# Side-chain swaps in an antibody against thioredoxin

The target is a thioredoxin from the Sulfolobales, an order of archaea. Its modelled binding site is mainly one loop of charged and aromatic residues, and the binder is an antibody Fv.

Target sequence: MKAKKLILVTSESHPSHKAFLKVTEDLSKELNIEKEIKIEDYSFLTDYGEKDDFGMPFLPQLLIQTEDGKIIPVLTQMPFNQKLQPDPEKGKEEALNKIKNIT

Starting Fv: VH: QVQLQQSGPRLVRPSQTLSLTCAISGDSINSVNIAWSWIRQSPSRGLEWLGRTAVGLGPSNDYAVSVKSRITVNPDTSRNQFTLQLNSVTPEDTALYYCARAFLPEGHFSAMFDYWGQGTLVTVSS VL: QSALTQPASVSGSPGQSITISCTGTSSDDEGFKFVSWYQQHPDKAPKVLLYEDSTLASGVSSRFSGSKSGNTASLTISGLQAEDQADYHCSSRASKRQRVFGGGTKLTVL

This is the structural model for those sequences.
């Protein structure tokens, strides 16, 4: 199964927003697939997103749509480096590994 | 300081309903980011999550698949307590029963059971 | 038939480091997420050590640490002390509204 499209659901005010954007941009280029940015689309996350321990949607989340139409989260928590800062390079690696295991 | 105080009978006959109460002090049953949970422990099964009730963002309940047809967890907001009812018990329901607070800290996505009751050993026997 | 597999027992000497594993059956979108760890001394209720895979609970010694990779989570206890002798339980989300525990691991400090 091949990844067709990246979907980022995010909020511009979220502390991890910029890191998720960078991961999304870098993966779109590396995989040569389109991306879509959704702002505060909680209905989409209710349908397709990862949920917290109480079953509530949260953002940001990066998802893929596969060629068969499945929509699967691939990055839901931004990793941090040793200085406790967001690490989008590691986040990209985690998302890419998840995508490769699906496809 | 949060404390969970359990009460209820320790001997229940097969086919009857097991009922336990957990009284909350130092916190409100209506607190957001909190679910009020029942967990039991037996030598054969270890710890087993049974279910939870969450009140603070609107009432919701979730139950373990293994007991879903027999369990009810009820909040009592006027008394700041919650109950477990487990119907149609068998000797396999013999266990040490705990109530526990599941707390999901702000900025996190995972809850932890950070306060537990003292435990009630319930024996199901004729 | 625990949803999470832990070794039945582990042992170590004072001052050593030990690791307890917790293995799930699936790491898809819904299962084996949000791993937490609990310490239980005899006749006591469990006490949370870690949640969200590696986050230390308030008031817990930094000798405890956690990690998760694929279908396996690990609890590491460094500088082992006699009071660390206890049962250790992992827990995770099994599906959207389900939580499960491992079978537990008895740690013996020799």
């Amino acid at each position: 199964m091949k990844a067709k499209k990246l979907i980022l659901v995010t909020s511009e005010s979220h502390p991890s927003h910029k890191a998720f954007l960078k991961v999304t941009e870098d993966l779109s280029k590396e995989l040569n697939i389109e991306k879509e940015i959704k702002i505060e689309d909680y209905s989409f996350l209710t349908d397709y997103g990862e949920k917290d321990d109480f079953g509530m949607p949260f953002l940001p989340q990066l998802l893929i749509q596969t060629e068969d139409g499945k929509i699967i989260p691939v990055l839901t928590q931004m990793p941090f480096n040793q200085k406790l800062q967001p690490d989008p390079e590691k986040g990209k690696e985690e998302a890419l590994n998840k995508i490769k295991n699906i496809t | 300081q949060v404390q969970l105080q359990q009460s209820g009978p320790r001997l229940v006959r097969p086919s009857q309903t097991l009922s336990l109460t957990c009284a909350i002090s130092g916190d409100s049953i209506n607190s957001v980011n909190i679910a009020w949970s029942w967990i039991r422990q037996s030598p054969s099964r270890g710890l087993e999550w049974l279910g939870r009730t969450a009140v603070g963002l609107g009432p919701s309940n979730d139950y373990a698949v293994s007991v879903k047809s027999r369990i009810t967890v009820n909040p009592d907001t006027s008394r700041n307590q919650f109950t477990l009812q487990l119907n149609s018990v068998t000797p396999e329901d013999t266990a040490l029963y705990y109530c526990a607070r599941a707390f999901l800290p702000e900025g996190h996505f995972s809850a932890m059971f950070d306060y537990w009751g003292q435990g009630t050993l319930v024996t199901v026997s004729s | 038939q625990s949803a999470l597999t832990q070794p039945a027992s582990v042992s170590g000497s004072p001052g050593q480091s030990i690791t307890i594993s917790c293995t799930g059956t699936s790491s898809d979108d819904e299962g084996f997420k949000f791993v937490s760890w609990y310490q239980q001394h005899p006749d006591k209720a469990p006490k949370v050590l870690l949640y969200e895979d590696s986050t230390l609970a308030s008031g817990v010694s930094s000798r405890f640490s956690g990690s998760k990779s694929g279908n396996t989570a690990s609890l590491t206890i460094s500088g082992l002390q006699a009071e660390d002798q206890a049962d250790y339980h992992c827990s995770s989300r099994a599906s959207k509204r389900q939580r499960v525990f491992g079978g537990g691991t008895k740690l013996t400090v020799l």

None of these antibodies has been made or assayed; their structures and binding effects are all computed.

The prefixes H: and L: mark the antibody's heavy and light chains, and residues without a prefix belong to the target. Numbering runs sequentially along each chain and follows no antibody scheme.

In the starting model, the antibody meets target residues E50, K51, D52, D53, F54 and F58, along with Q77 from another loop. Each mutant makes one swap in the best design so far, and a swap is carried forward only if it raises predicted affinity.

## Mutant 1: H:I34T

H:I34, in CDR-H1, just grazes the target's F54. Threonine keeps its branched shape but is smaller and carries a hydroxyl.

Predicted affinity is about the same, so isoleucine stays. Threonine brushes F54 equally lightly, which suggests that so marginal a contact tolerates some polarity.

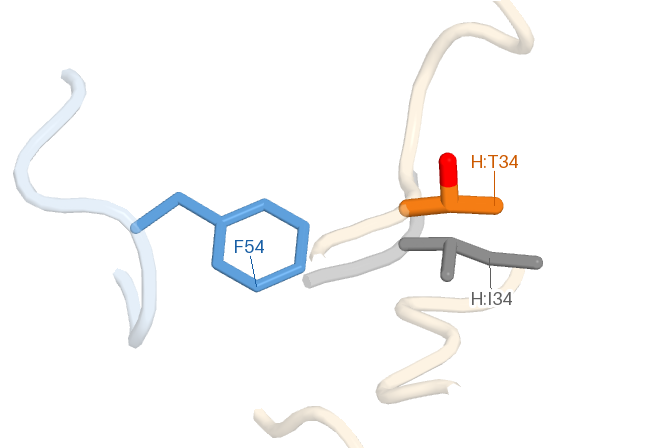
H:I34T beside target F54, with the old side chain in gray, the new one in orange and the target in blue. Only one of the repeated predictions is pictured each time, with dashes for its possible hydrogen bonds; the text follows the consensus of the predictions, so the two can differ.

## Mutant 2: L:R93K

L:R93, in CDR-L3, forms a salt bridge with E50 and a hydrogen bond to the K51 backbone. Lysine offers the same charge on a shorter side chain.

Computed binding is essentially unchanged, and arginine is retained. Lysine only skims K51, D52 and D53, but L:K33 now rests against E50. That second lysine may make up for the lost bonds.

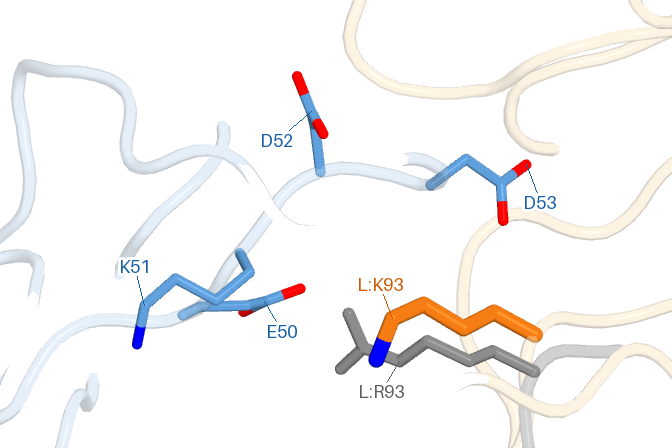
L:R93K with target E50, K51, D52 and D53.

## Mutant 3: H:L104F

H:L104, in CDR-H3, lies against D52 and F54. Phenylalanine is also hydrophobic, but larger and flatter.

The mutant is predicted to bind far more weakly and is dropped. The complex cannot be modelled reliably, so its contacts are unknown. The rigid ring plausibly does not fit the space that leucine fills.

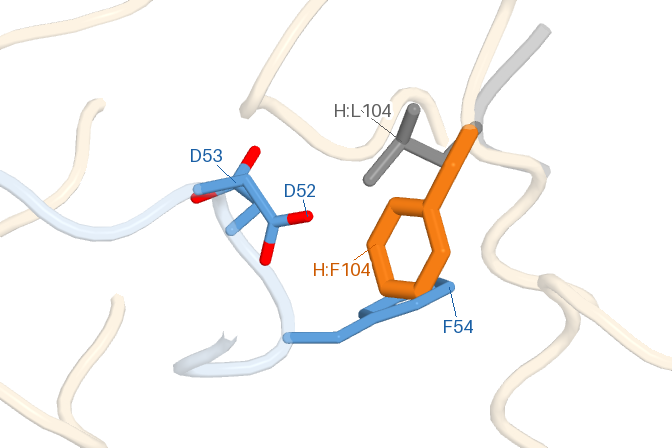
H:L104F laid onto the earlier design's pose, with target D52, D53 and F54.

## Mutant 4: H:R52G

H:R52, in CDR-H2, donates a hydrogen bond to the D53 backbone and leans on F54. Glycine removes the side chain altogether.

Computed binding goes down sharply, and arginine stays. No dependable binding geometry emerges. The likely cost is the loss of two jobs at once, since arginine can hold a backbone carbonyl while covering an aromatic ring.

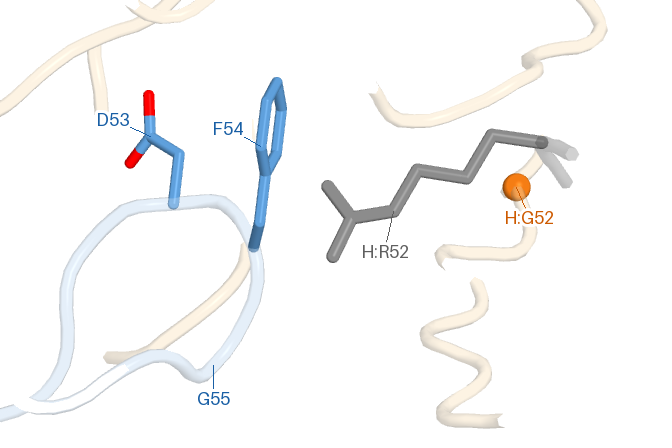
H:R52G with target D53, F54 and G55.

## Mutant 5: H:N33L

H:N33, in CDR-H1, makes only glancing contact with F54. Leucine replaces its polar amide with a hydrocarbon group of similar size.

The swap is expected to reduce affinity and is set aside. The mutant's placement is uncertain, and the faint original contact does not explain the loss. Asparagine may help shape its own loop.

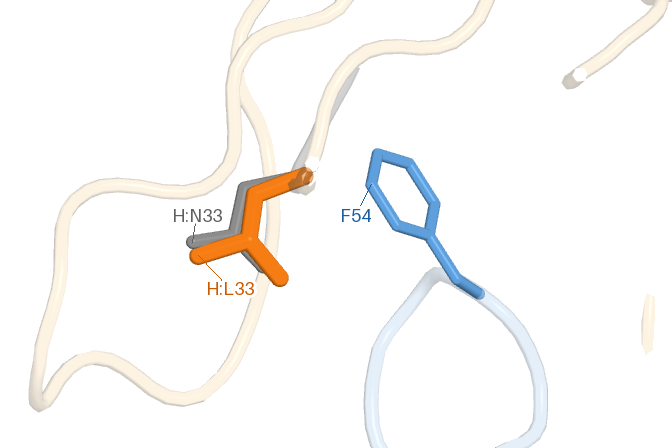
H:N33L superimposed on the earlier design's pose, near target F54.

## Mutant 6: L:D28E

L:D28, in CDR-L1, scarcely reaches the target's K98, outside the main loop. Glutamate extends the same negative charge by one carbon.

Predicted affinity holds roughly level, so the swap is not kept. Glutamate makes no consistent contact with the target, as would fit a peripheral position that contributes little with either acid.

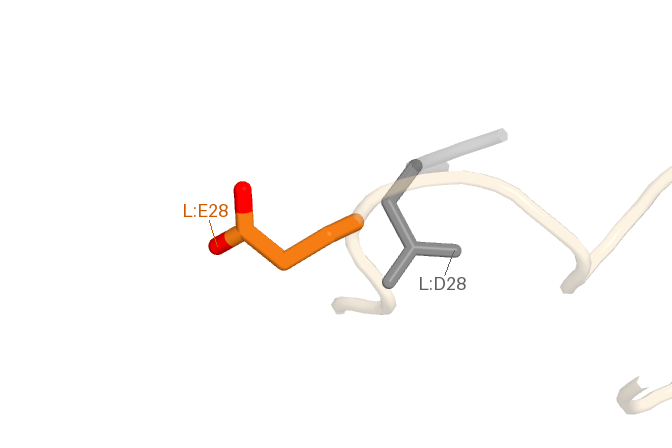
L:D28E with the old binder laid onto the new pose and no target residue near enough to draw.

## Mutant 7: H:A111R

H:A111, in CDR-H3, nestles against D53 and F54, and its backbone forms a hydrogen bond to D53. Arginine brings length and positive charge next to that aspartate.

Predicted affinity is much lower, and alanine remains. The modelled complex is too uncertain to read. A methyl group probably uses most of the room here, and a complementary charge is of little use if it cannot fit.

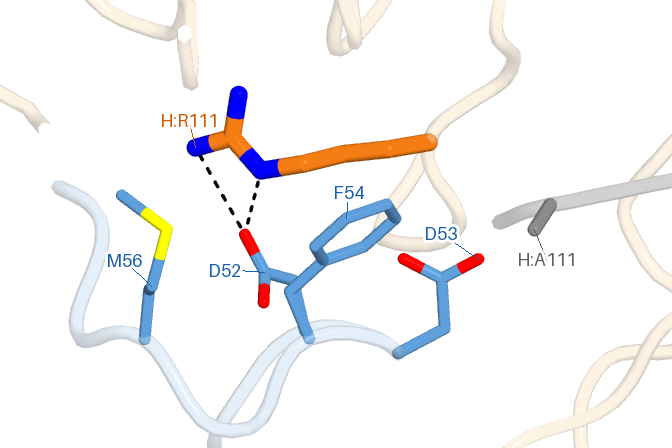
H:A111R with target D52, D53, F54 and M56.

## Mutant 8: L:R99L

L:R99, in CDR-L3, makes a salt bridge with D53. Leucine is shorter and uncharged.

This swap is expected to reduce affinity greatly and is discarded. There is no trustworthy structure to inspect, but leucine cannot form the bridge. Enclosing a carboxylate without its positive partner is generally costly, which could account for the drop.

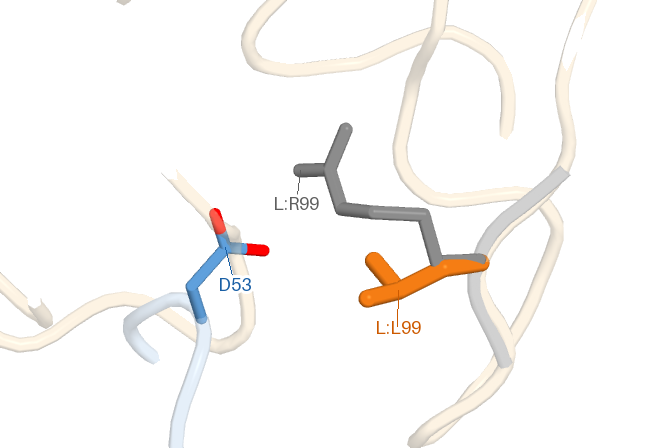
L:R99L laid onto the earlier design's pose, beside target D53.

## Mutant 9: H:I34F

H:I34, the CDR-H1 residue at the fringe of F54, now becomes phenylalanine, putting one aromatic ring near another.

Computed binding goes down steeply, so isoleucine is again retained. The mutant cannot be placed on the target with confidence. Since the smaller threonine is tolerated, bulk is the likelier problem, perhaps because it distorts CDR-H1.

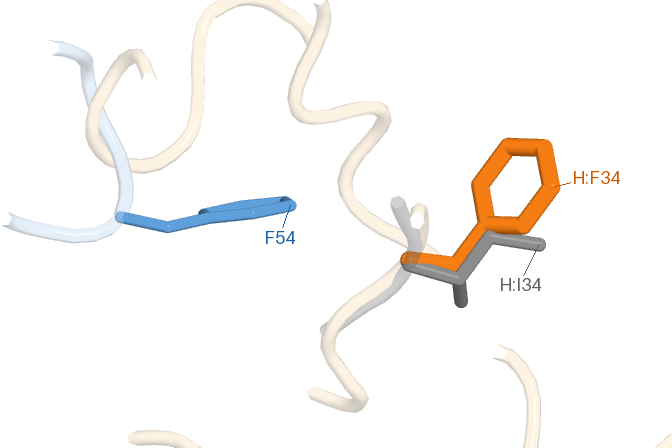
H:I34F overlaid on the earlier design's pose, with target F54.

## Mutant 10: H:A35L

H:A35, also in CDR-H1, sits directly against F54. Leucine presents more hydrophobic surface to the ring.

The mutant is predicted to bind more weakly and is not carried forward. Its contacts cannot be assigned reliably. One reasonable reading is that alanine leaves space for F54 and leucine intrudes on it.

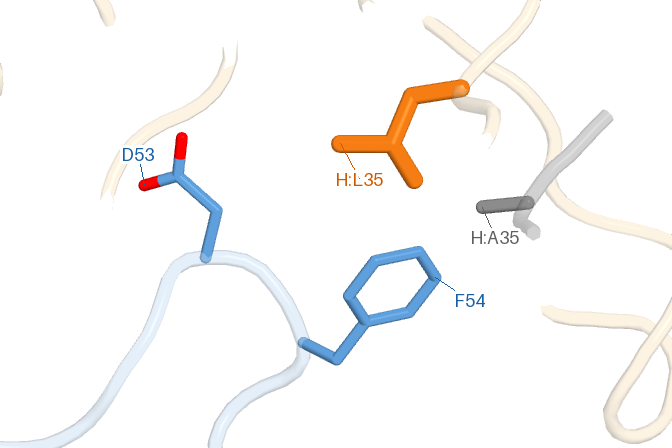
H:A35L with target D53 and F54.

## Mutant 11: L:E52H

L:E52, in CDR-L2, lightly brushes Q77. Histidine replaces its negative charge with a mostly neutral ring.

Predicted affinity is far lower, and glutamate stays. The binding geometry becomes uncertain, and the slight Q77 contact does not account for so large an effect. Glutamate might instead support neighbouring antibody loops.

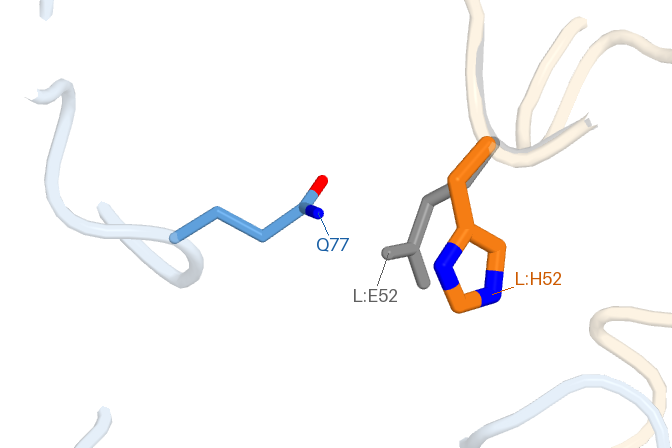
L:E52H laid onto the earlier design's pose, near target Q77.

## Mutant 12: L:F34Y

L:F34, in CDR-L1, rests its ring on D52 and D53. Tyrosine adds a hydroxyl at the ring's tip.

The swap is expected to enhance affinity, and this mutant becomes the best design so far. L:Y34 keeps both contacts and gains a hydrogen bond to the K51 backbone. The benefit probably comes from engaging an available backbone group without giving up any packing.

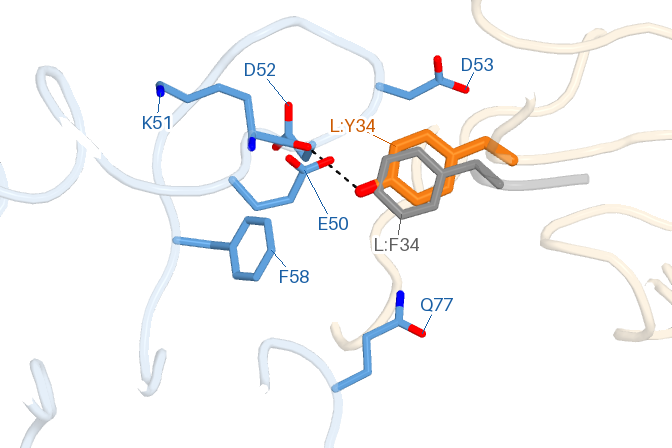
L:F34Y with target E50, K51, D52, D53, F58 and Q77.

## Mutant 13: H:L104N

With L:F34Y in place, the CDR-H3 leucine that contacts D52 and F54 changes to asparagine, which is similar in size but polar.

Computed binding goes down a long way, so leucine is kept. No reliable complex is obtained. Taken with H:L104F, the result suggests that this position needs both a nonpolar surface and something close to leucine's shape.

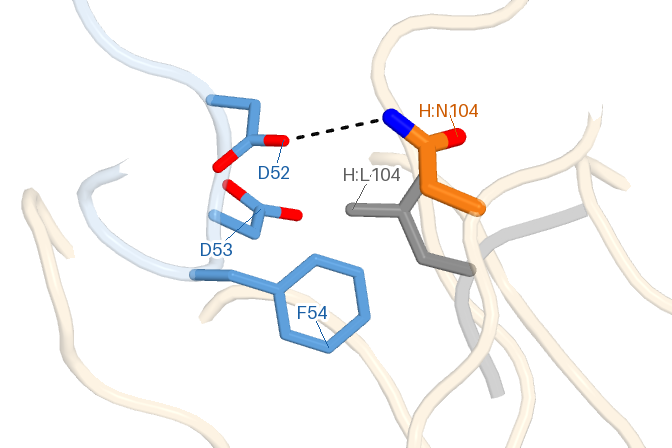
H:L104N with target D52, D53 and F54.

## Mutant 14: L:R93Y

L:R93 still pairs with E50 and bonds to the K51 backbone from CDR-L3. Tyrosine can also donate a hydrogen bond, but is neutral and more rigid.

The mutant is predicted to bind much more weakly and is dropped. Its position on the target is unresolved. Because lysine is tolerated even without the salt bridge, positive charge or flexibility may matter more than that particular bond.

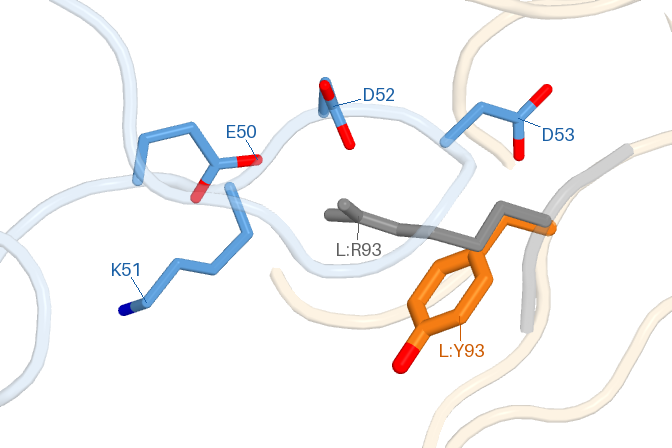
L:R93Y superimposed on the earlier design's pose, with target E50, K51, D52 and D53.

## Mutant 15: H:S110G

H:S110, in CDR-H3, hydrogen-bonds to D53 in the starting model but only grazes it in the best design so far. Glycine removes the side chain and allows more backbone conformations.

Predicted affinity is higher, and the swap joins L:F34Y. Glycine itself hardly meets D53, but neighbouring H:F109 gains a contact with D52. The freer backbone may let that ring settle closer to the target.

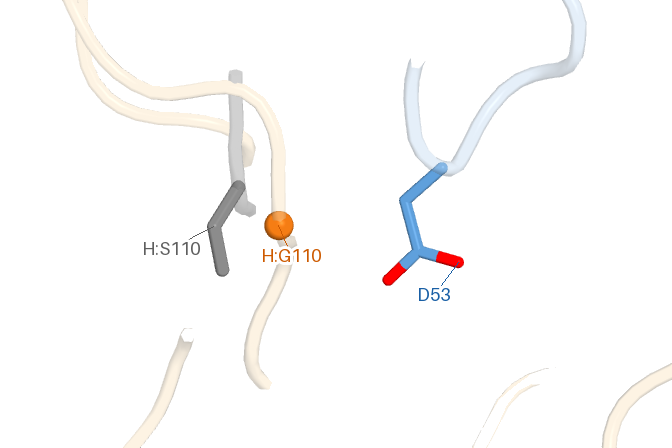
H:S110G beside target D53.

## Mutant 16: L:Y34L

L:Y34, in CDR-L1, now lies along K51, D52 and D53 and bonds to the K51 backbone. Leucine is hydrophobic but has neither ring nor hydroxyl.

This swap is expected to reduce affinity severely, so tyrosine stays. Leucine retains only the D53 contact. Comparison with phenylalanine and tyrosine suggests that the ring's reach and the hydroxyl's bond both contribute.

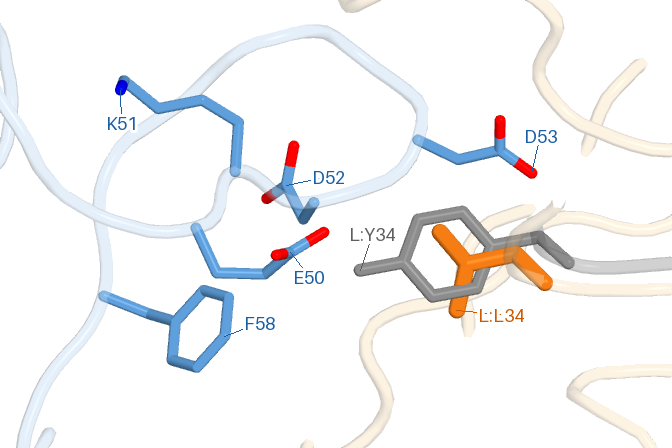
L:Y34L with target E50, K51, D52, D53 and F58.

## Mutant 17: H:I34V

H:I34 remains in faint contact with F54. Valine shortens this CDR-H1 side chain by one carbon.

The mutant is predicted to bind about as tightly as the best design so far, which is left unchanged. Valine skims F54 as isoleucine does. Alongside threonine and phenylalanine, it points to a position that accepts compact, beta-branched residues but has little room for a ring.

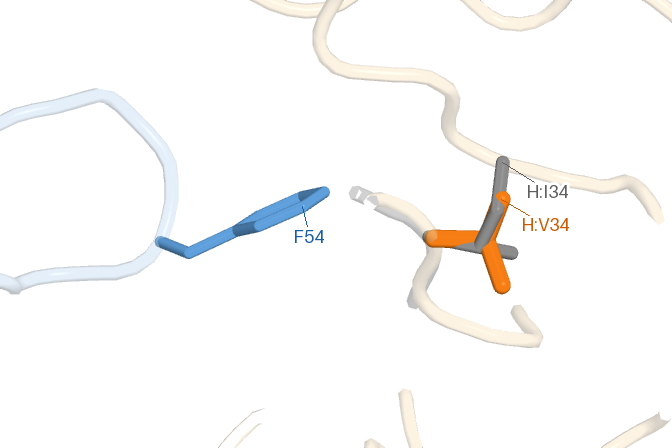
H:I34V beside target F54.

## Mutant 18: L:K96V

L:K96, in CDR-L3, has no persistent contact with the target. Valine replaces its long, charged side chain with a short, nonpolar one.

Computed binding goes up, and the swap is kept. L:V96 sits against K51. Meanwhile, H:R52 gains a hydrogen bond to the F54 backbone and L:R97 loses one. Valine may suit the hydrocarbon stem of K51 while removing repulsion between two lysines, though the shifted hydrogen bonding could also contribute.

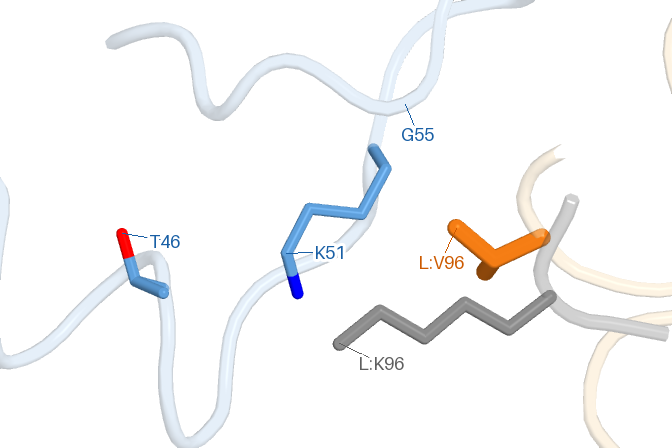
L:K96V with target T46, K51 and G55.

## The resulting design

The best design overall is mutant 18, which carries H:S110G/L:F34Y/L:K96V. It is predicted to bind far more tightly than the starting Fv, and its interface is modelled with confidence.

Final Fv: VH: QVQLQQSGPRLVRPSQTLSLTCAISGDSINSVNIAWSWIRQSPSRGLEWLGRTAVGLGPSNDYAVSVKSRITVNPDTSRNQFTLQLNSVTPEDTALYYCARAFLPEGHFGAMFDYWGQGTLVTVSS VL: QSALTQPASVSGSPGQSITISCTGTSSDDEGFKYVSWYQQHPDKAPKVLLYEDSTLASGVSSRFSGSKSGNTASLTISGLQAEDQADYHCSSRASVRQRVFGGGTKLTVL

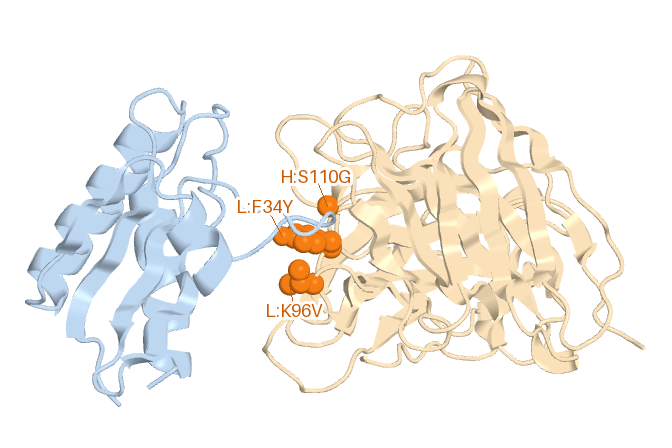
The whole final complex, with the target in pale blue, the antibody in pale orange and the side chains that differ from the start as orange spheres.

## What this target wants from a binder

The predictions favor a close fit around target D53 and F54. D53 takes a salt bridge from L:R99 and hydrogen bonds from the backbones of H:F109 and H:A111, while H:F109 also covers D52, F58 and Q77. Around F54, they favor arginine at H:52, leucine at H:104 and small side chains at H:35 and H:111, with H:A102 adding further packing.

Toward E50 and K51, the models prefer tyrosine at L:34, which combines packing with a bond to the target's backbone, and a positive residue at L:93. L:K33 also pairs with E50 in the final model. Valine is favored over lysine at L:96, beside K51, and glycine over serine at H:110, where it may help CDR-H3 settle.

The predictions argue against removing the positive side chains at H:52, L:93 or L:99, adding bulk at H:34, H:35, H:104 or H:111, making H:104 polar, or losing the ring at L:34. They also counsel care with residues that hardly reach the target: conservative swaps at H:34 and L:28 are neutral, but H:N33L and L:E52H both lower predicted affinity.